Biochemist: A helix-borne tyrosine, alongside a strand's phenylalanine and several charged loop residues, marks this site on methylthioribulose-1-phosphate dehydratase.

The target sequence is: MISTDPWAGAVQDIIAAGRRMDRFGWVPATAGNISRRLPDGRIAITRSGGHKGHLTADGVIEVTADGRAVRAGDRPSAETLLHCHVYEASPDVGAVLHGHSVASTVLSMMEQGDAILLSGYEVLKVFEGQQTHDTTVRLPVFDNDQDIARLSGVVAPYLGRMPAGYVIRGHGVYVWGGTMDVALARLEGLEFLLACELERRKVAR

The starting nanobody, numbered sequentially rather than by an antibody scheme, is: QVQLQESGGGLVQAGGSLRLSCAASGSISDRNAMGWYRQAPGKQREFVAISKGSGIKYAGSVKGRFTISRDNAKNTVYLQMNSLEPEDTAVYYCNVQRFLDEYWGQGTQVTVSA

Co-folded model of the target and the binder:
Amino acid sequence: MISTDPWAGAVQDIIAAGRRMDRFGWVPATAGNISRRLPDGRIAITRSGGHKGHLTADGVIEVTADGRAVRAGDRPSAETLLHCHVYEASPDVGAVLHGHSVASTVLSMMEQGDAILLSGYEVLKVFEGQQTHDTTVRLPVFDNDQDIARLSGVVAPYLGRMPAGYVIRGHGVYVWGGTMDVALARLEGLEFLLACELERRKVAR
Amino acid sequence: QVQLQESGGGLVQAGGSLRLSCAASGSISDRNAMGWYRQAPGKQREFVAISKGSGIKYAGSVKGRFTISRDNAKNTVYLQMNSLEPEDTAVYYCNVQRFLDEYWGQGTQVTVSA
């Protein structure tokens, strides 16, 4: 039987994405959050707390387009606004992923400027607009800020120009796509490239 | 579009001082990074110093000798280089980063003689 319930489909996508990210170590402890756009413009998103690799349906809540919980008592992640602004920036986005990795954490902390340059890798082709390895993609690095509205305000003007997403310094990455499958492929590509960069920098010392 | 113009390079004896300036044209905010990199012959371009609204960072090799400062009203960044050593000899490049865009100056030669 194929479910036509958009909520059930979104919950299944989020649970599956959490297991996938956990397999790669991108949701340590209670870190990370995962969301899907719903047909009515609302958003299904992981609730605050809990391990994102062990989600059940009650670990997913519904928020409005501006990030307010639909059901009384639901507590959205503080970072829900960052997901909402990605969806607001492009109606074609259907899934947003936030993960934490050693590579993204370390590289963003090492970066003296405001972008990590990824150049010359075949896997860059997973990102929109990248047709060959002979390209450079800028991964912007934003300073971490516990005031999420302020952080989101700094990020928002650039959201339409980030083929690989962005990273928060000492924190983690935000990656998105038109579907959950595309978002996951881009996250895998980005994390592979960041791991390569970290290894190259170790060897080049 | 941002255009960068460095000045202040030259020849100086070891122990001496130079002050580099970089004037930027175009719209730059205090959230944007302005800084200095250098490249000695046969070596990779290396970080020297950067000023951003979140703070100032220096390469370990210049900390305590070099000071970066910034005049946001003039869109200008400065590098005061004191106690210069022959190992500081390089082309010094001004760099501005606006997250998704990056700009480089033409470079100014600094030569420190023994």
């Amino acid at each position: 039987m194929i479910s036509t319930d958009p909520w059930a489909g979104a919950v299944q996508d989020i649970i599956a994405a959490g297991r996938r990210m956990d397999r790669f170590g991108w949701v340590p402890a209670t870190a990370g959050n995962i969301s899907r756009r719903l047909p009515d413009g609302r958003i299904a998103i992981t609730r605050s707390g809990g391990h994102k690799g062990h989600l059940t349906a009650d670990g997913v809540i519904e928020v409005t387009a501006d990030g307010r919980a639909v059901r009384a008592g639901d507590r959205p992640s503080a970072e829900t606004l960052l997901h909402c602004h990605v969806y607001e920036a492009s109606p074609d986005v259907g899934a947003v992923l936030h993960g934490h990795s050693v590579a993204s954490t370390v590289l963003s902390m090492m970066e003296q400027g405001d972008a990590i340059l990824l150049s010359g890798y075949e896997v860059l082709k997973v990102f929109e607009g990248q047709q060959t390895h002979d390209t450079t993609v800028r991964l912007p690095v934003f300073d971490n800020d516990q005031d999420i509205a302020r952080l989101s305000g700094v990020v928002a003007p650039y959201l339409g120009r980030m083929p690989a997403g962005y990273v928060i310094r000492g924190h983690g990455v935000y990656v998105w796509g038109g579907t959950m499958d595309v978002a996951l492929a881009r996250l895998e590509g980005l994390e592979f490239l960041l791991a390569c960069e970290l290894e190259r920098r170790k060897v080049a010392r | 579009q941002v255009q960068l113009q460095e000045s202040g390079g030259g020849l100086v004896q070891a122990g001496g001082s130079l002050r580099l300036s970089c004037a930027a044209s175009g719209s730059i905010s205090d959230r944007n990074a302005m800084g200095w990199y250098r490249q000695a012959p046969g070596k990779q371009r290396e970080f020297v110093a950067i000023s951003k609204g979140s703070g100032i960072k220096y390469a370990g090799s210049v900390k305590g000798r070099f000071t970066i400062s910034r005049d946001n009203a003039k869109n200008t960044v400065y590098l005061q280089m004191n106690s210069l050593e022959p190992e500081d000899t390089a082309v010094y490049y001004c760099n501005v980063q606006r997250f998704l865009d990056e700009y480089w100056g033409q470079g100014t030669q600094v030569t420190v003689s023994a």

How are its variants judged?

Structural biologist: Structures and binding changes alike are computed, not measured, and reflect how a prediction model rates each variant's interface. Each is built from the current lead and compared with it.

Biochemist: What does F99→M in the binder's CDR3 do?

Structural biologist: F99 rests against target D114, F142, V154 and Y158, with backbone hydrogen bonds to D114 and R138. With methionine, predicted affinity is lower. No reliable pose emerges, but a flexible chain probably fills this largely hydrophobic patch less well than a ring.

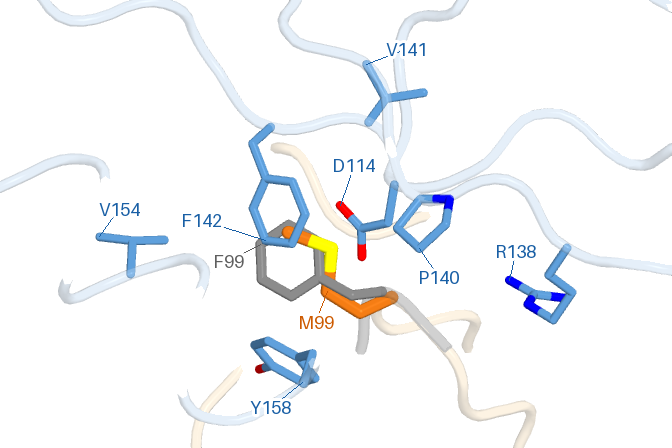
F99→M is shown near target F142, V154 and Y158, with the old side chain gray, the new one orange and target residues blue. Dashes in these pictures mark polar contacts in a single prediction; the text follows the consensus of the predictions, so the two can differ.

Biochemist: What about Q97→L, F99→R and D101→W together?

Structural biologist: Flanking F99, Q97 hydrogen-bonds to the backbone of target D114, and D101 forms a salt bridge with target R161. The combination is predicted to be very harmful. The binder cannot be placed with confidence; losing the ring or either polar link could contribute.

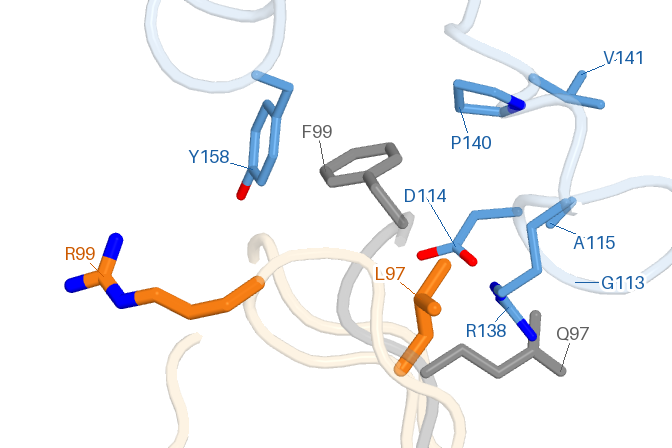
F99→R and Q97→L are laid onto the earlier pose near target D114, R138 and Y158.

Biochemist: And D101→P alone?

Structural biologist: That replaces the partner of target R161, and the modelled interaction gets much weaker. The new contacts are uncertain, but proline removes the charge and restricts the backbone, so it may both break the bridge and distort CDR3.

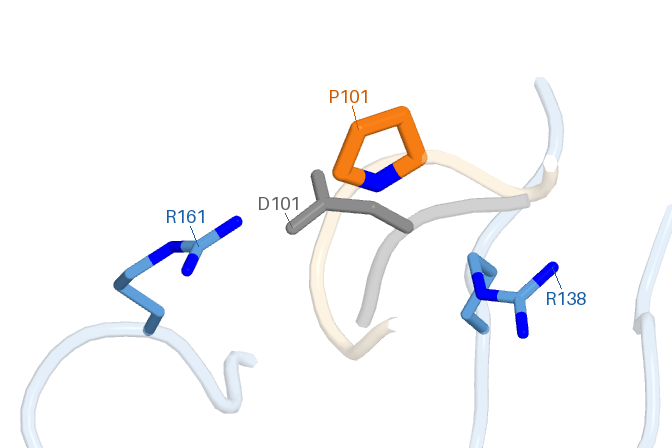
D101→P is overlaid on the earlier pose beside target R138 and R161.

Biochemist: How does R31→M in CDR1 fare?

Structural biologist: R31 only grazes target V154. The variant is a poorer predicted binder. It has no dependable pose, and that slim original contact does not explain the loss.

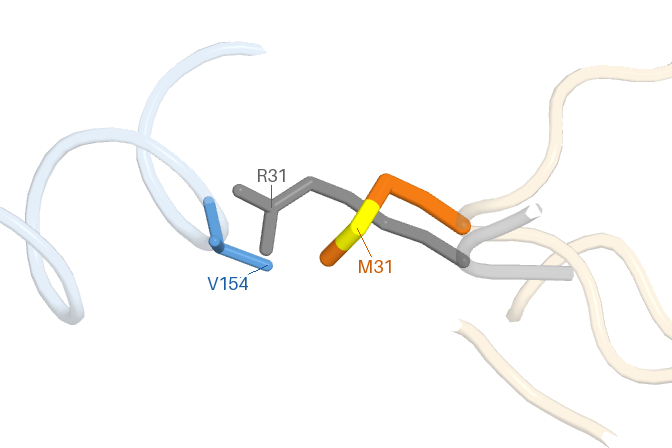
R31→M appears next to target V154.

Biochemist: Suppose R31→Y comes with F99→M and D101→Q.

Structural biologist: The originals touch target V154, the hydrophobic patch and R161, respectively. Predicted affinity is far lower. The geometry is unresolved, but the drop exceeds that for methionine alone, suggesting an added cost from one or both other edits.

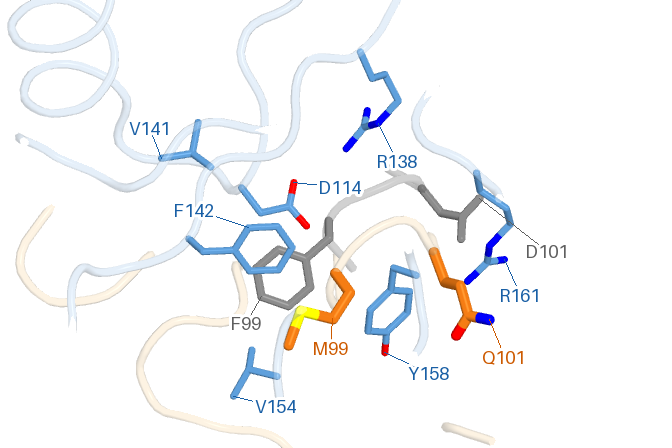
F99→M and D101→Q are drawn with target F142, Y158 and R161.

Biochemist: What happens with L100→F and D101→Y?

Structural biologist: L100 lies against target P140, Y158 and R161, next to the D101 salt bridge. This pair is predicted to be deleterious. Without a trustworthy pose, I can only suggest that the rings crowd this spot or that the lost charge matters.

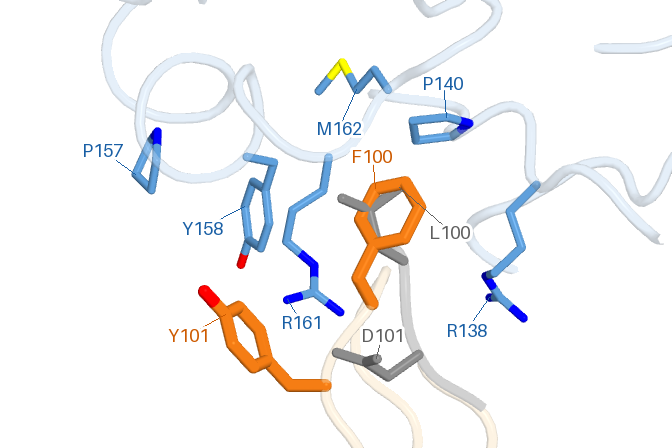
L100→F and D101→Y are shown with target P140, Y158 and R161.

Biochemist: And K52→R and S54→M in CDR2, plus F99→G?

Structural biologist: K52 pairs with target D143, close to the like charge of R169; S54 has no consistent partner, and F99 covers the hydrophobic patch. The modelled interaction gets weaker. No clear arrangement results, and although removing the ring is a plausible cause, the edits cannot be separated.

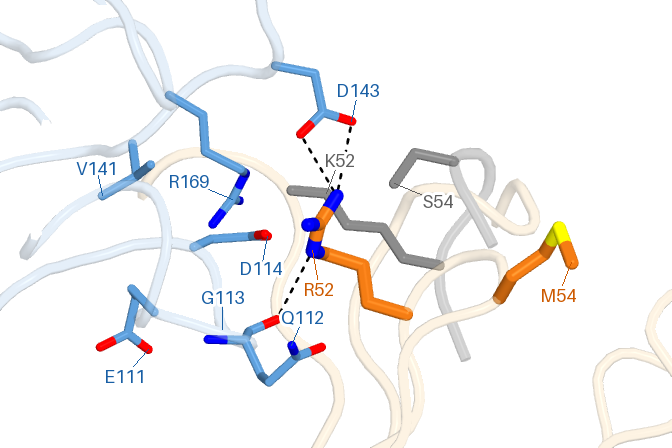
K52→R and S54→M appear with target E111, Q112, D143 and R169.

Biochemist: What about I56→T with F99→Y?

Structural biologist: I56 in CDR2 makes no lasting contact, while F99 sits on target F142, V154 and Y158. The pair is predicted to be beneficial and becomes the current lead. Y99 keeps that packing and adds target V141, retaining the backbone hydrogen bond to R138 but not to D114. T56 still lacks a partner, so the preserved ring with its added hydroxyl is the likelier contributor, though neither edit is tested alone.

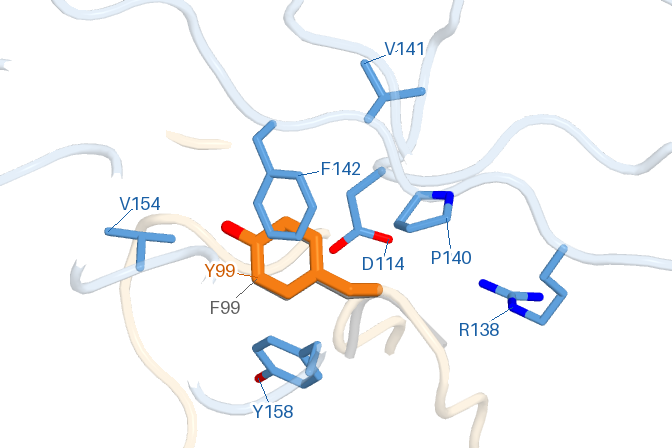
F99→Y is shown among target V141, F142, V154 and Y158.

Biochemist: From there, what do A33→I and Y99→S do?

Structural biologist: A33 in CDR1 touches target G113, and Y99 spans the hydrophobic patch. This is a much poorer predicted binder. Its placement is unclear; serine probably leaves the patch uncovered, and isoleucine may crowd the target loop.

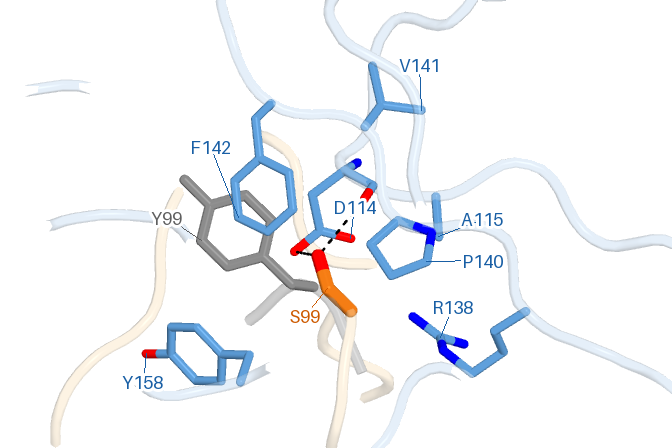
Y99→S is drawn with target V141, F142 and Y158.

Biochemist: How about K57→R with Y99→V?

Structural biologist: K57 in CDR2 hydrogen-bonds to the backbone of target M110 and leans on Q112, while Y99 supplies the aromatic packing. Predicted affinity is much lower. No convincing pose is found. Valine is hydrophobic but may be too short, and arginine could share the blame.

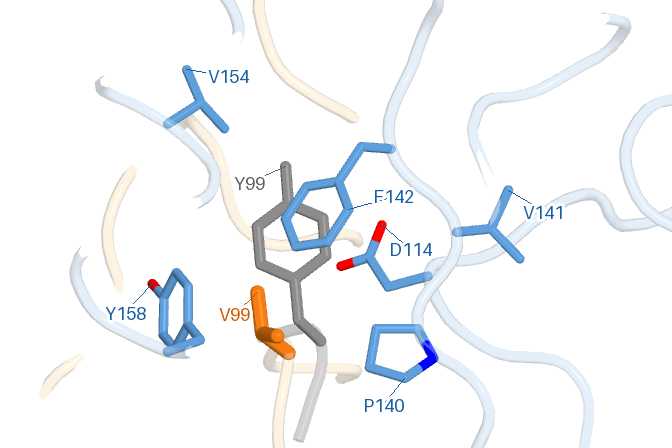
Y99→V appears beside target F142, V154 and Y158.

Biochemist: And K57→R with Y99→P?

Structural biologist: The same contacts with the target loop and patch are at stake. These edits are predicted to be strongly deleterious. The contacts are unresolved, but proline lacks both an aromatic ring and a backbone NH, which could compromise packing and hydrogen bonding together.

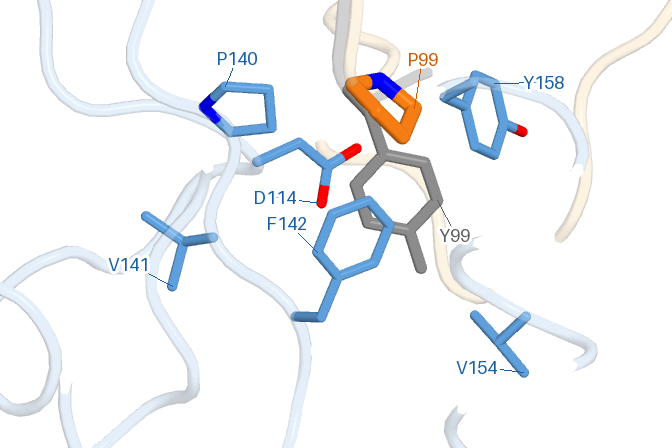
Y99→P is shown with target D114, F142 and Y158.

Biochemist: What does Y99→Q do by itself?

Structural biologist: Y99 contacts target D114, V141, F142, V154 and Y158. With glutamine, the modelled interaction gets far weaker. There is no firm pose, but this edit isolates the position, suggesting that a polar chain cannot replace the ring's broad surface.

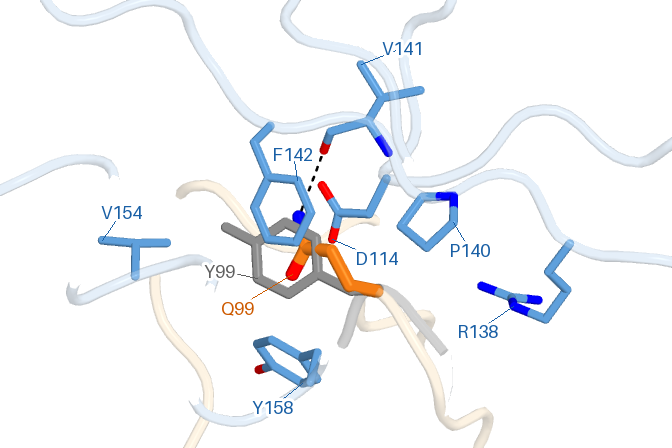
Y99→Q is drawn among target V141, F142, V154 and Y158.

Biochemist: What about R98→F and E102→K in CDR3?

Structural biologist: R98 brushes target D114 and Y158, and E102 forms a salt bridge with target R138. The pair is predicted to be harmful. F98 remains peripheral and K102 has no stable contact, so the charge reversal is the likelier cause. The binder also shifts: its R31 reaches target G113 and D143, near R169, while its A33 and I50 lose their packing.

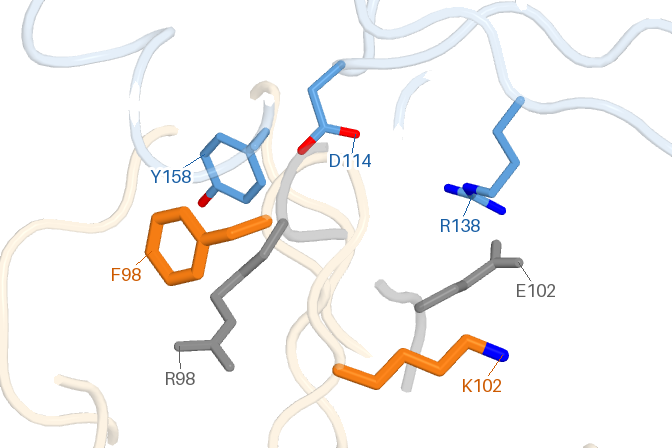
R98→F and E102→K appear with target D114, R138 and Y158.

Biochemist: And K57→R with R98→T?

Structural biologist: K57 engages target M110 and Q112, whereas R98 only skims D114 and Y158. The result is a far poorer predicted binder, with no settled pose to explain it. Every variant containing K57→R fares badly, but that edit never appears alone.

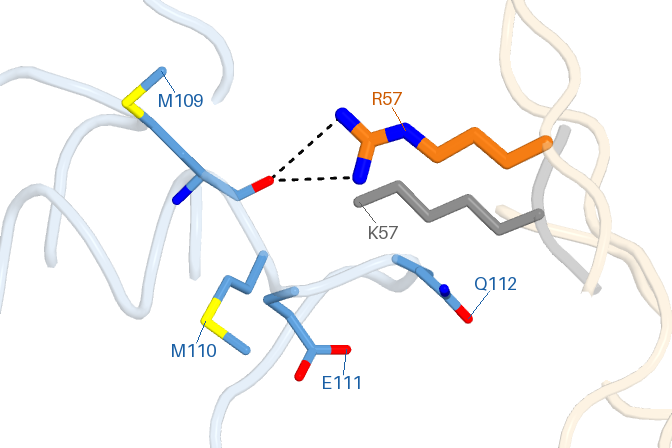
K57→R is shown beside target M110, E111 and Q112.

Biochemist: What does S54→D do?

Structural biologist: S54 has no regular contact with the target. Predicted affinity is higher with aspartate, so this becomes the current lead. D54 gains a backbone hydrogen bond with target Q112, and binder R31 gains a salt bridge with target D143. The benefit may come from subtly reseating the CDRs, since D54 forms no salt bridge itself.

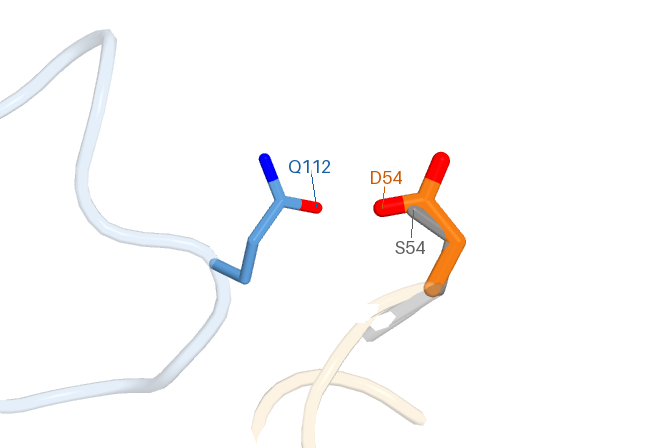
S54→D is shown near target Q112, with the old binder laid onto the new pose.

Biochemist: How do K52→D and D101→G fare?

Structural biologist: In the current lead, K52 bridges to target E111 and lies against Q112 and G113, while D101 still pairs with R161. The edits are predicted to be very harmful. The pose is indeterminate, but both bridges are presumably lost, and D52 may repel target E111.

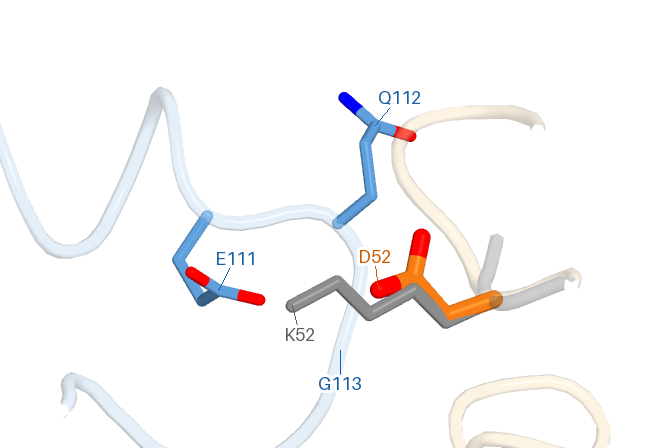
K52→D is laid onto the earlier pose beside target E111, Q112 and G113.

Biochemist: What about A33→G, Q97→K and R98→Q?

Structural biologist: Here A33 has no persistent contact, Q97 hydrogen-bonds to target R138, and R98 lightly touches D114 and Y158. The modelled interaction gets stronger, and all three edits carry forward. G33 has no partner, K97 just reaches target D114 and R138, and Q98 keeps the same faint contacts as before. These contacts do not account for the gain.

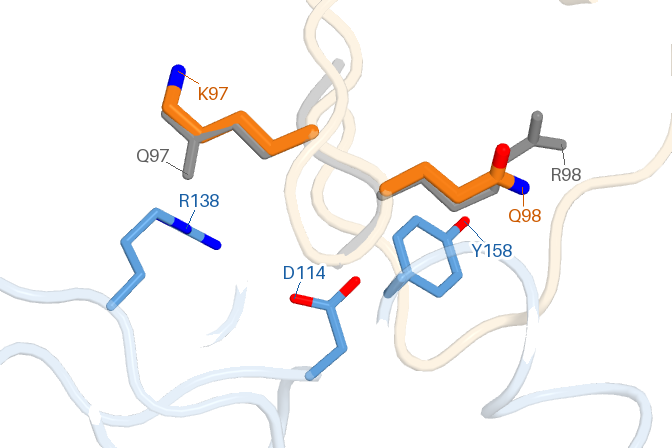
Q97→K and R98→Q are drawn with target D114, R138 and Y158.

Biochemist: Which design comes out best overall?

Structural biologist: That last variant, carrying A33→G, S54→D, I56→T, Q97→K, R98→Q and F99→Y. It is a far better predicted binder than the start, with moderate confidence in its modelled interface.

Its sequence is: QVQLQESGGGLVQAGGSLRLSCAASGSISDRNGMGWYRQAPGKQREFVAISKGDGTKYAGSVKGRFTISRDNAKNTVYLQMNSLEPEDTAVYYCNVKQYLDEYWGQGTQVTVSA

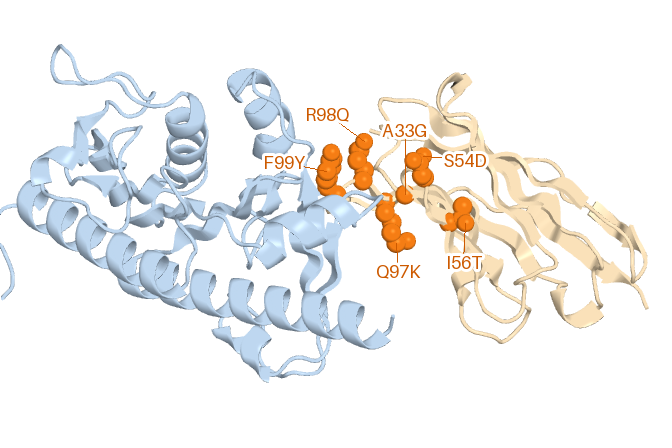
The final complex shows the target in pale blue and the binder in pale orange, with side chains that differ from the start as orange spheres.

Biochemist: So what does this target want from a binder?

Structural biologist: The predictions favor an aromatic residue at binder position 99, tyrosine in the best design, covering target F142, V154 and Y158 with backbone hydrogen bonds to D114 and R138. Beside it, they favor keeping leucine at 100 against target P140 and Y158, and aspartate at 101 facing R161.

Polar contacts surround that core. Binder R31 pairs with target D143 and binder K52 with target E111, suggesting that both positions suit a positive charge. Binder N32 hydrogen-bonds to target D114, and aspartate is favored over serine at 54, near target Q112.

The predictions argue against nonaromatic residues at binder position 99, proline at 101 and methionine at 31. Charge reversals at 52 or 102, rings at 100 and 101, and arginine at 57 also look unfavorable, although that evidence comes only from combined edits.